Interviewer: The target is a Rhodococcus protein containing a mycothiol-dependent maleylpyruvate isomerase metal-binding domain, and the binder is an 82-residue minibinder.

The target sequence, possibly a single domain, is: MDLREHYLEALGLTGALVADLGEHQLDLPTPCDEWDVRAMICHLTANTLAMRSHLSGIADSTRAGLTGDAPQTPDPRTDFATAARELGSVLTDDAVLSRSVAVTGSGTVPGSIAIGVHFVDVLTHGWDLSRAIGIDYRPSDRRVATAVRFAAGYPDSPAMRGSGALFAPVRATAPDAPVLDQLVALLGRDPRWAPAARTHDRR

The starting binder is: MKFSKLFLKSLNEEQQKFFEKIIKDLIKSGDEEEARDDLKFIFEFWFEFNSEEIKEEGEDVEALKEELDELVDELIDYYSEE

Modelled complex:
């Protein structure tokens, strides 16, 4: 399975949202309770750098694994744009599909699997950002359906979905719900999430 | 089959229903070889996410990976009607 085109387009969609953020939006809440917009971009950047490093074929045991903790950076918007562009160059090499990538909590996986993991993550965080700032996010249904195929199998274990875990419990959706709503619900989001503070924050 | 039991145990009731729909939709595409490849990749993807829990339950990771091709074949046969 080669998900690189899906992955590059998800990076592009989310990258466009990140590039348009104003400084006043970096402190807005997101659907992920633990991250404001700034922290989410730092997470995206750290994972993009990890992917670039591992997929380039250069051994670097000091790099954080995919989905690891993300340090804050001084300019998260520019840092993400640079990391995504550089990752795009690395992805032109077919050898990336078989390279080893460290994934926090899973050890090492083939590059083809890691690309799928980060594709789902980047695509979903595009939705998180769009909800935080109140703009339309319209990835193709075909791309979203591909991400849903993988996200449906993410375990319902305490390590994955318990207190302090990566995701909240899976949320139910209607059988005919839009495919993007299905994706974010599988990853523990409320598809109807909206920031309470966005329009009516009381001082 | 031990892999099938571990996979289903890792999913809640909503995920099981949702995943069954995904399998049916893949098989209905009409290209059996593509459906086989996609199902195999989906289960390999799941397997990599669950490797630590599989080891904690005392299971042999490599033996379970060998069941994957049989599981995919059984699902294709079950959901393929002509």
């Amino acid at each position: 399975m080669d998900l690189r085109e899906h992955y590059l387009e998800a990076l592009g969609l989310t990258g466009a949202l990140v590039a348009d953020l104003g400084e006043h939006q970096l402190d807005l809440p997101t659907p992920c309770d633990e991250w404001d917009v700034r922290a989410m971009i730092c997470h995206l950047t750290a994972n993009t750098l990890a992917m670039r490093s591992h997929l380039s074929g250069i051994a670097d045991s000091t790099r954080a694994g995919l989905t690891g903790d993300a340090p804050q950076t001084p300019d998260p918007r520019t840092d993400f744009a640079t990391a995504a562009r550089e990752l795009g160059s690395v992805l032109t090499d077919d050898a990336v599909l078989s390279r080893s990538v460290a994934v926090t909590g899973s050890g090492t996986v083939p590059g083809s699997i890691a690309i799928g993991v980060h594709f789902v993550d980047v695509l979903t965080h595009g939705w998180d950002l769009s909800r935080a700032i109140g703009i339309d996010y319209r990835p193709s249904d075909r791309r979203v359906a591909t991400a849903v195929r993988f996200a449906a199998g993410y375990p319902d274990s305490p390590a994955m979905r318990g207190s302090g875990a990566l995701f909240a419990p899976v949320r139910a959706t209607a059988p005919d719900a839009p495919v993007l709503d299905q994706l974010v619900a599988l990853l523990g989001r409320d598809p109807r999430w909206a920031p309470a503070a966005r329009t009516h924050d009381r001082r | 089959m031990k892999f099938s039991k571990l996979f289903l145990k890792s999913l809640n009731e909503e995920q099981q229903k949702f995943f069954e729909k995904i399998i049916k939709d893949l098989i209905k595409s009409g290209d059996e070889e593509e459906a086989r490849d996609d199902l195999k990749f989906i289960f390999e993807f799941w397997f990599e996410f669950n490797s630590e829990e599989i080891k904690e339950e005392g299971e042999d990771v490599e033996a379970l990976k060998e069941e994957l091709d049989e599981l995919v074949d059984e699902l294709i046969d079950y959901y393929s009607e002509e």

Where do they meet?

Designer: The site spans target helices bearing Ile113, Val117, Arg149 and Phe150, the loop from Tyr154 to Ser157, and nearby segments including the N-terminus. The binder mainly uses its second and third helices. All structures and outcomes here are predictions, with no affinity measurements behind them.

Interviewer: Does p.Phe18Val/p.Leu26Thr/p.Phe45Leu/p.Phe49Trp reduce the binder's affinity?

Designer: Yes, it reduces predicted affinity. Binder Phe18, Phe45 and Phe49 originally cover largely hydrophobic patches, and Leu26 meets target Arg149. Shrinking two aromatics and enlarging another may spoil the fit, but the variant has no reliable pose to confirm that.

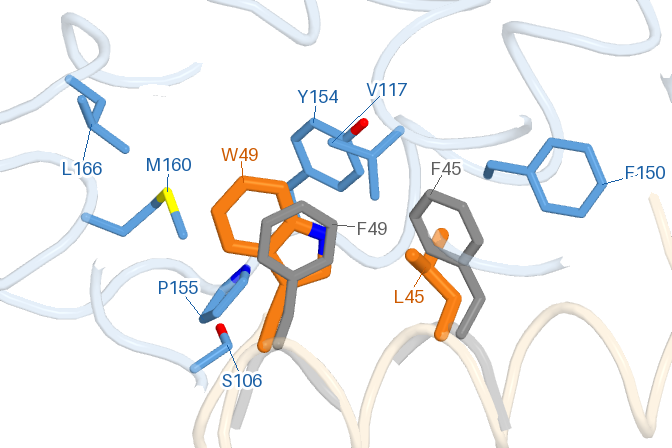
Mutations p.Phe49Trp/p.Phe45Leu are overlaid on the earlier pose near target Val117, Phe150 and Tyr154, with old side chains gray, new ones orange and target residues blue. Here and below, any dashes link polar atoms that lie close in one sampled model; the text counts only contacts that most of the models share.

Interviewer: Is p.Asp38Ala/p.Glu44Asn/p.Glu53Asn harmful or helpful to the complex?

Designer: Very harmful, by prediction. In binder helix 3, Asp38 forms a salt bridge with target Arg149, Glu53 hydrogen-bonds to target Ser157, and Glu44 only grazes the surface. Removing these carboxylates may cost polar attraction, though the variant cannot be placed with confidence.

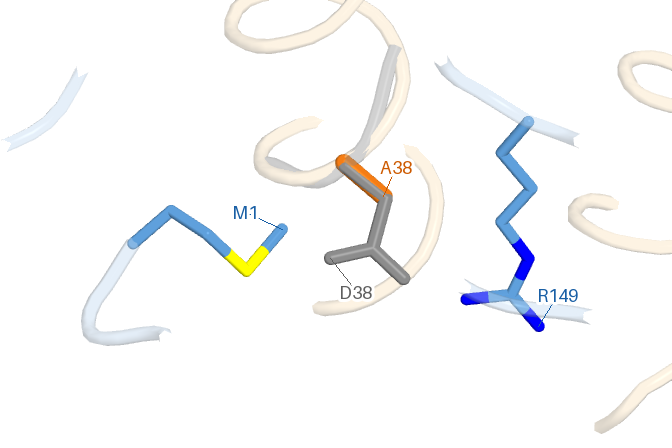
Mutation p.Asp38Ala is overlaid on the earlier pose beside target Met1 and Arg149.

Interviewer: Describe how p.Ile22Val/p.Phe49His/p.Glu52Asp binds compared with the start.

Designer: It is predicted to bind far more weakly. Binder Ile22 originally rests against target Val148 and Arg149, Phe49 against a patch including target Met160, and Glu52 against target Gly105. Shorter or more polar replacements might cover these poorly, but no dependable pose emerges.

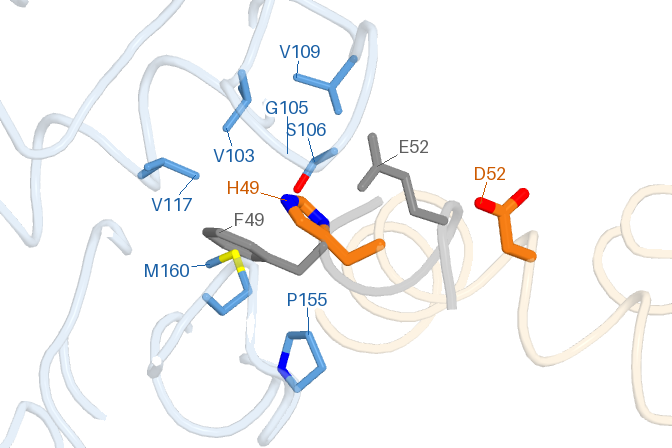
Mutations p.Phe49His/p.Glu52Asp appear with target Gly105, Val117, Pro155 and Met160.

Interviewer: Does p.Ile42Glu alone reduce affinity?

Designer: Yes, computed affinity falls, so the start remains the working design. Both side chains lie against target Arg149 and Phe150, but glutamate gains no salt bridge. It probably pays for shedding water where isoleucine sits comfortably.

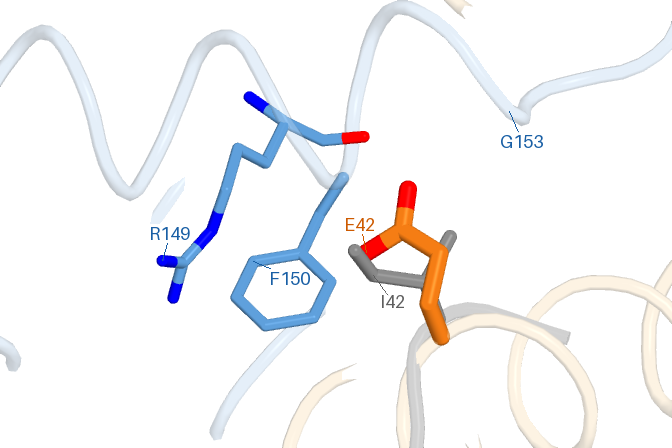
Mutation p.Ile42Glu is shown beside target Arg149, Phe150 and Gly153.

Interviewer: Is p.Asn50Met harmful or helpful?

Designer: Helpful in the model, and it becomes the working design. Both residues touch target Pro155 from helix 3, and methionine plausibly suits that nonpolar ring better. Other contacts shift too: binder Phe7 reaches target Gly153, and binder Glu34 pairs with target Arg149 as binder Leu26 leaves it.

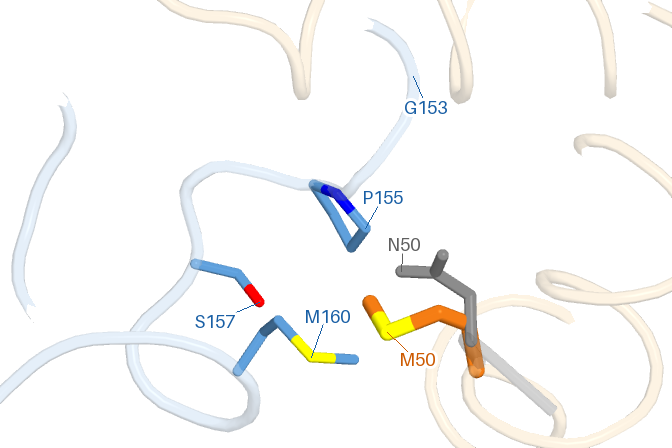
Mutation p.Asn50Met appears near target Pro155, Ser157 and Met160.

Interviewer: How does p.Asp38Glu/p.Leu39Ile/p.Phe49Val bind compared with that design?

Designer: More tightly, by prediction, and all three mutations carry forward. The longer binder Glu38 keeps the salt bridge to target Arg149 and also reaches target Met1. Binder Phe49 has by now shifted onto target Val103, Val109 and Val117, whereas valine meets target Pro155 and Met160. Binder position 39 makes no lasting target contact either way. The fit may improve, but no single mutation can take the credit.

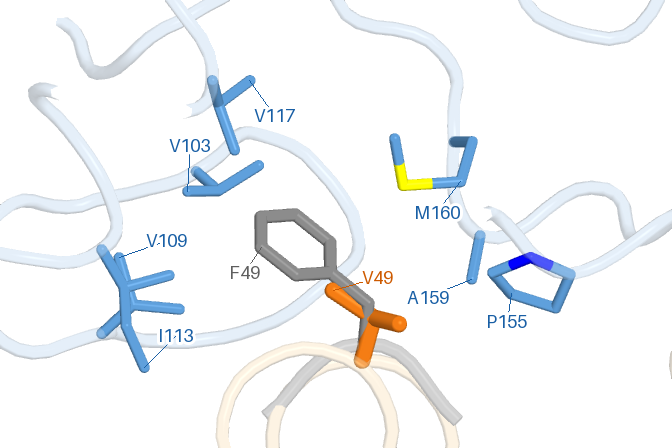
Mutation p.Phe49Val is shown among target Val103, Val109, Val117, Pro155 and Met160.

Interviewer: Does p.Phe19Trp/p.Lys21Glu/p.Val49Ile/p.Glu53Met reduce affinity?

Designer: Yes, modelled affinity drops, and the variant is set aside. Binder Phe19 lies against target Ala152 and Gly153, which tryptophan fails to hold. Binder Ile49 trades target Pro155 and Met160 for Tyr154 and a backbone hydrogen bond to Ser106. Binder positions 21 and 53 are marginal before and after, so the extra bulk at 19 and 49 is a plausible cause.

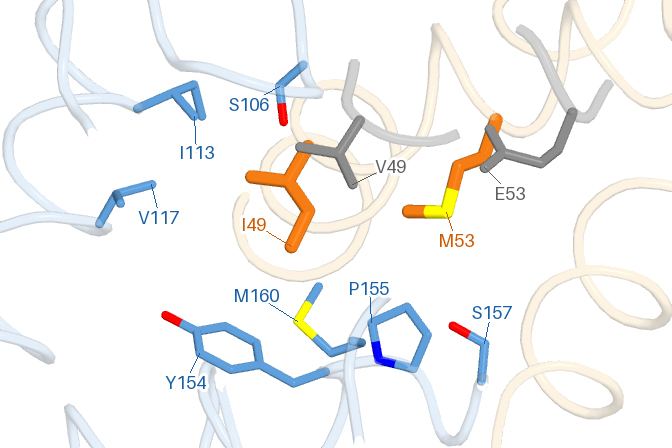
Mutations p.Val49Ile/p.Glu53Met appear with target Ser106, Tyr154, Pro155 and Met160.

Interviewer: Is p.Leu26Phe/p.Phe41Met/p.Phe45Tyr/p.Glu48Leu harmful or helpful?

Designer: Helpful, as computed, and this is the new working design. Binder Tyr45 keeps phenylalanine's contacts with target Ile113, Val117, Phe150, Tyr154 and Met160, and adds a hydrogen bond to target Ser106. Binder Met41 retains target Met1, Leu3 and Phe150 but releases Ser112 and Ile113. Binder Phe26 stays on target Arg149, and binder Leu48 gives target Val109 a nonpolar partner. The added hydrogen bond is an appealing explanation, but this trial does not isolate it.

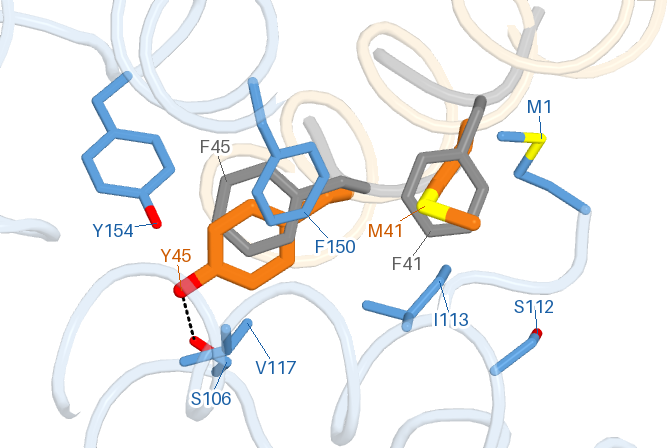
Mutations p.Phe45Tyr/p.Phe41Met are shown with target Met1, Ser106, Ile113 and Phe150.

Interviewer: Describe how p.Gln15Arg/p.Ile22Met/p.Glu38Gln/p.Glu44Phe binds compared with the working design.

Designer: It is expected to bind far more weakly. Beforehand, binder Gln15 touches target Val170, binder Ile22 and Glu38 both engage target Arg149, and binder Glu44 skims target Ile113. Removing two negative charges and adding a positive one might disfavor approach to that arginine, but without a trustworthy pose this is conjecture.

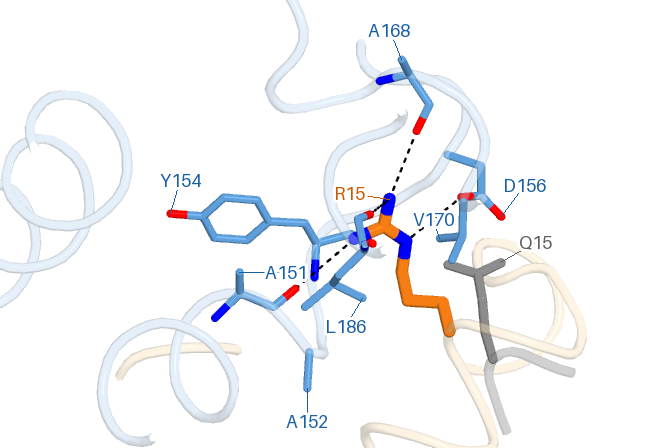
Mutation p.Gln15Arg appears near target Ala152, Tyr154, Asp156 and Val170.

Interviewer: Does p.Lys21Ile/p.Ile22Asn/p.Phe26Trp/p.Glu38Val reduce affinity?

Designer: No, predicted affinity stays about the same, and the working design stands. Binder positions 21 and 22 disengage, Trp26 only brushes target Arg149, and Val38 loses the salt bridge. Meanwhile binder Leu11 and Asn12 gain contacts, and Gln15 hydrogen-bonds to the backbone of target Ala152. That may compensate, though the contacts do not fully explain such tolerance.

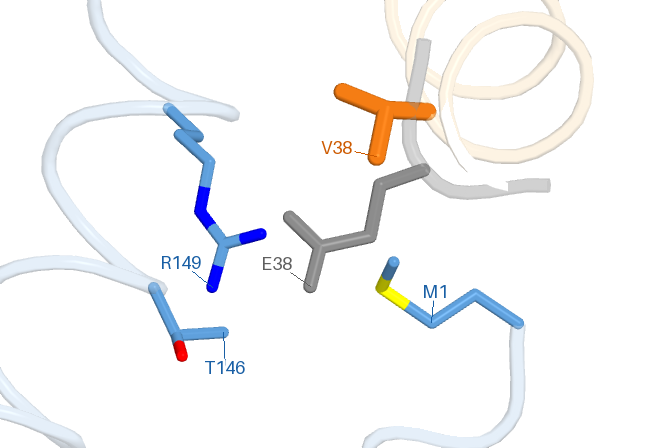
Mutation p.Glu38Val is shown beside target Met1, Thr146 and Arg149.

Interviewer: Is p.Glu14Thr/p.Phe18Ile/p.Ile22Ser harmful or helpful?

Designer: Neither; it is roughly neutral in the model and is not kept. Along binder helix 2, position 14 moves from target Ala172 to Val170, position 18 retains only target Leu186 from its broad patch, and position 22 nearly loses touch. Gains elsewhere may offset this, including binder Ile23 against target Arg149 and that same hydrogen bond from binder Gln15.

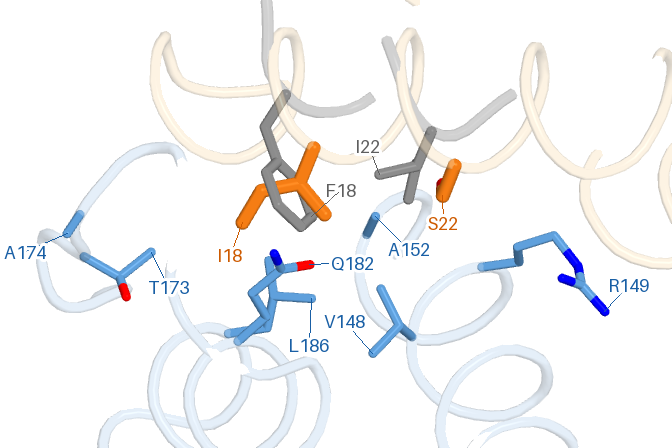
Mutations p.Phe18Ile/p.Ile22Ser appear with target Val148, Arg149, Gln182 and Leu186.

Interviewer: How does p.Ile22Ser by itself compare with the working design?

Designer: Its predicted binding is weaker. Small, polar serine hardly reaches target Val148 and Arg149, which isoleucine covers, and a new contact between binder Val49 and target Ser106 apparently cannot make up for it. This suggests that binder Ile22 contributes, and that accompanying mutations mask its loss in the two neutral trials.

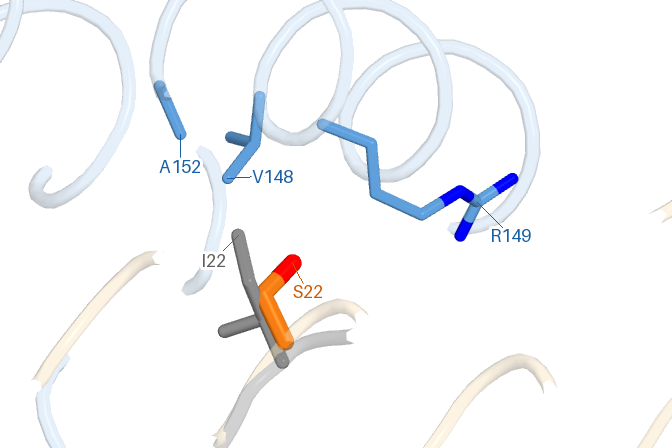
Mutation p.Ile22Ser is shown near target Val148, Arg149 and Ala152.

Interviewer: Does p.Glu14His/p.Asp37Val/p.Glu38Gly/p.Tyr45Asn reduce affinity?

Designer: Yes, computed affinity falls sharply. Binder Asn45 loses the hydrogen bond to target Ser106 and the packing against target Val117, Tyr154 and Met160. Binder Gly38 gives up the salt bridge and may loosen helix 3. Binder His14 stays on target Ala172, and Val37 settles against target Met1. Since the salt bridge proves dispensable in another combination, I suspect the missing ring or glycine's flexibility.

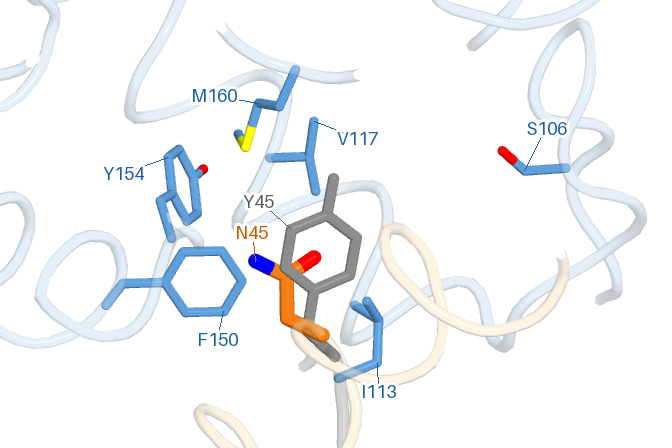
Mutation p.Tyr45Asn appears among target Ser106, Ile113, Val117, Phe150 and Tyr154.

Interviewer: Is p.Gln15Ser harmful or helpful?

Designer: Harmful, by prediction. Serine exchanges glutamine's contact with target Val170 for a hydrogen bond to target Asp156. Binder Asn12 also bonds to that aspartate, while binder Phe18 loses target Ala152. Hydrogen bonds must compete with water, so the new ones may not repay the lost packing.

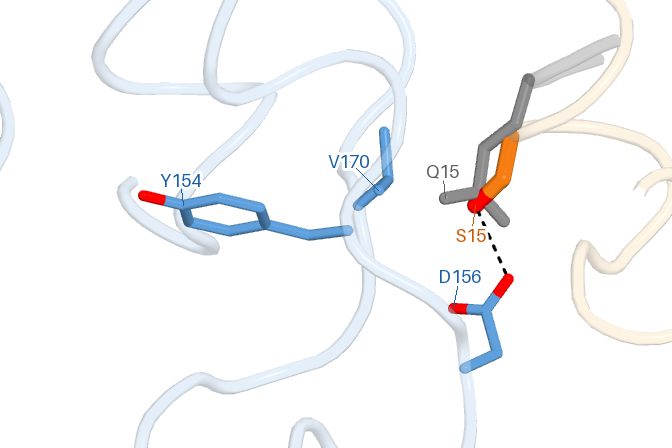
Mutation p.Gln15Ser is shown with target Tyr154, Asp156 and Val170.

Interviewer: Describe how p.Gln15Met/p.Ile22Trp/p.Met41Tyr/p.Met50Ile binds compared with the working design.

Designer: It is modelled to bind far more weakly. Binder Tyr41 adds hydrogen bonds to the target backbone at Ser112 and Gly116, and binder Met15 adds target Tyr154. However, binder Trp22 loses target Val148, binder Ile50 loses target Ser157, and binder Phe7 and Ile42 also shed contacts. The bulky rings may strain the fit, but contacts alone do not explain so large a drop.

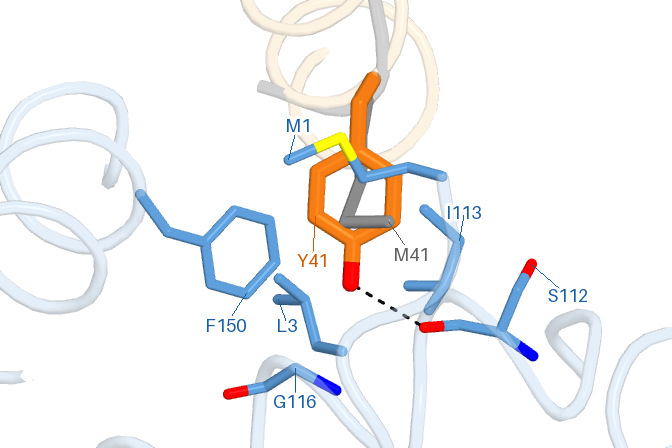
Mutation p.Met41Tyr appears beside target Met1, Leu3, Ser112, Gly116 and Phe150.

Interviewer: Which design comes out best overall?

Designer: The one carrying p.Leu26Phe/p.Asp38Glu/p.Leu39Ile/p.Phe41Met/p.Phe45Tyr/p.Glu48Leu/p.Phe49Val/p.Asn50Met. It is predicted to bind far better than the start, with a confidently modelled interface.

Its sequence is: MKFSKLFLKSLNEEQQKFFEKIIKDFIKSGDEEEARDEIKMIFEYWFLVMSEEIKEEGEDVEALKEELDELVDELIDYYSEE

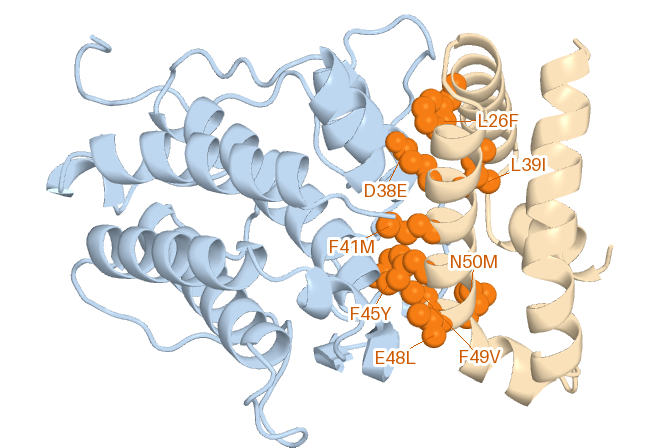
The whole final complex shows the target in pale blue and the binder in pale orange, with side chains that differ from the start as orange spheres.

Interviewer: What does this target want from a binder?

Designer: The predictions favor a mostly nonpolar face on binder helix 3. It has Tyr45 in the hydrophobic patch with its hydroxyl available to target Ser106, Met41 and Ile42 against target Phe150, and compact Val49 and flexible Met50 against target Pro155. On binder helix 2, they favor Gln15 reaching target Val170, phenylalanines at 18 and 19 around target Ala152, and Ile22 over target Val148 and Arg149. Binder Glu38 complements that arginine, although one combination does without it.

Single mutations support the choices at binder positions 15, 22, 42 and 50, while the rest depend on grouped changes. The predictions argue against glutamate at 42 or a lone serine substitution at 15 or 22. More tentatively, they discourage removing the ring at 45 or adding bulk at 19 and 49.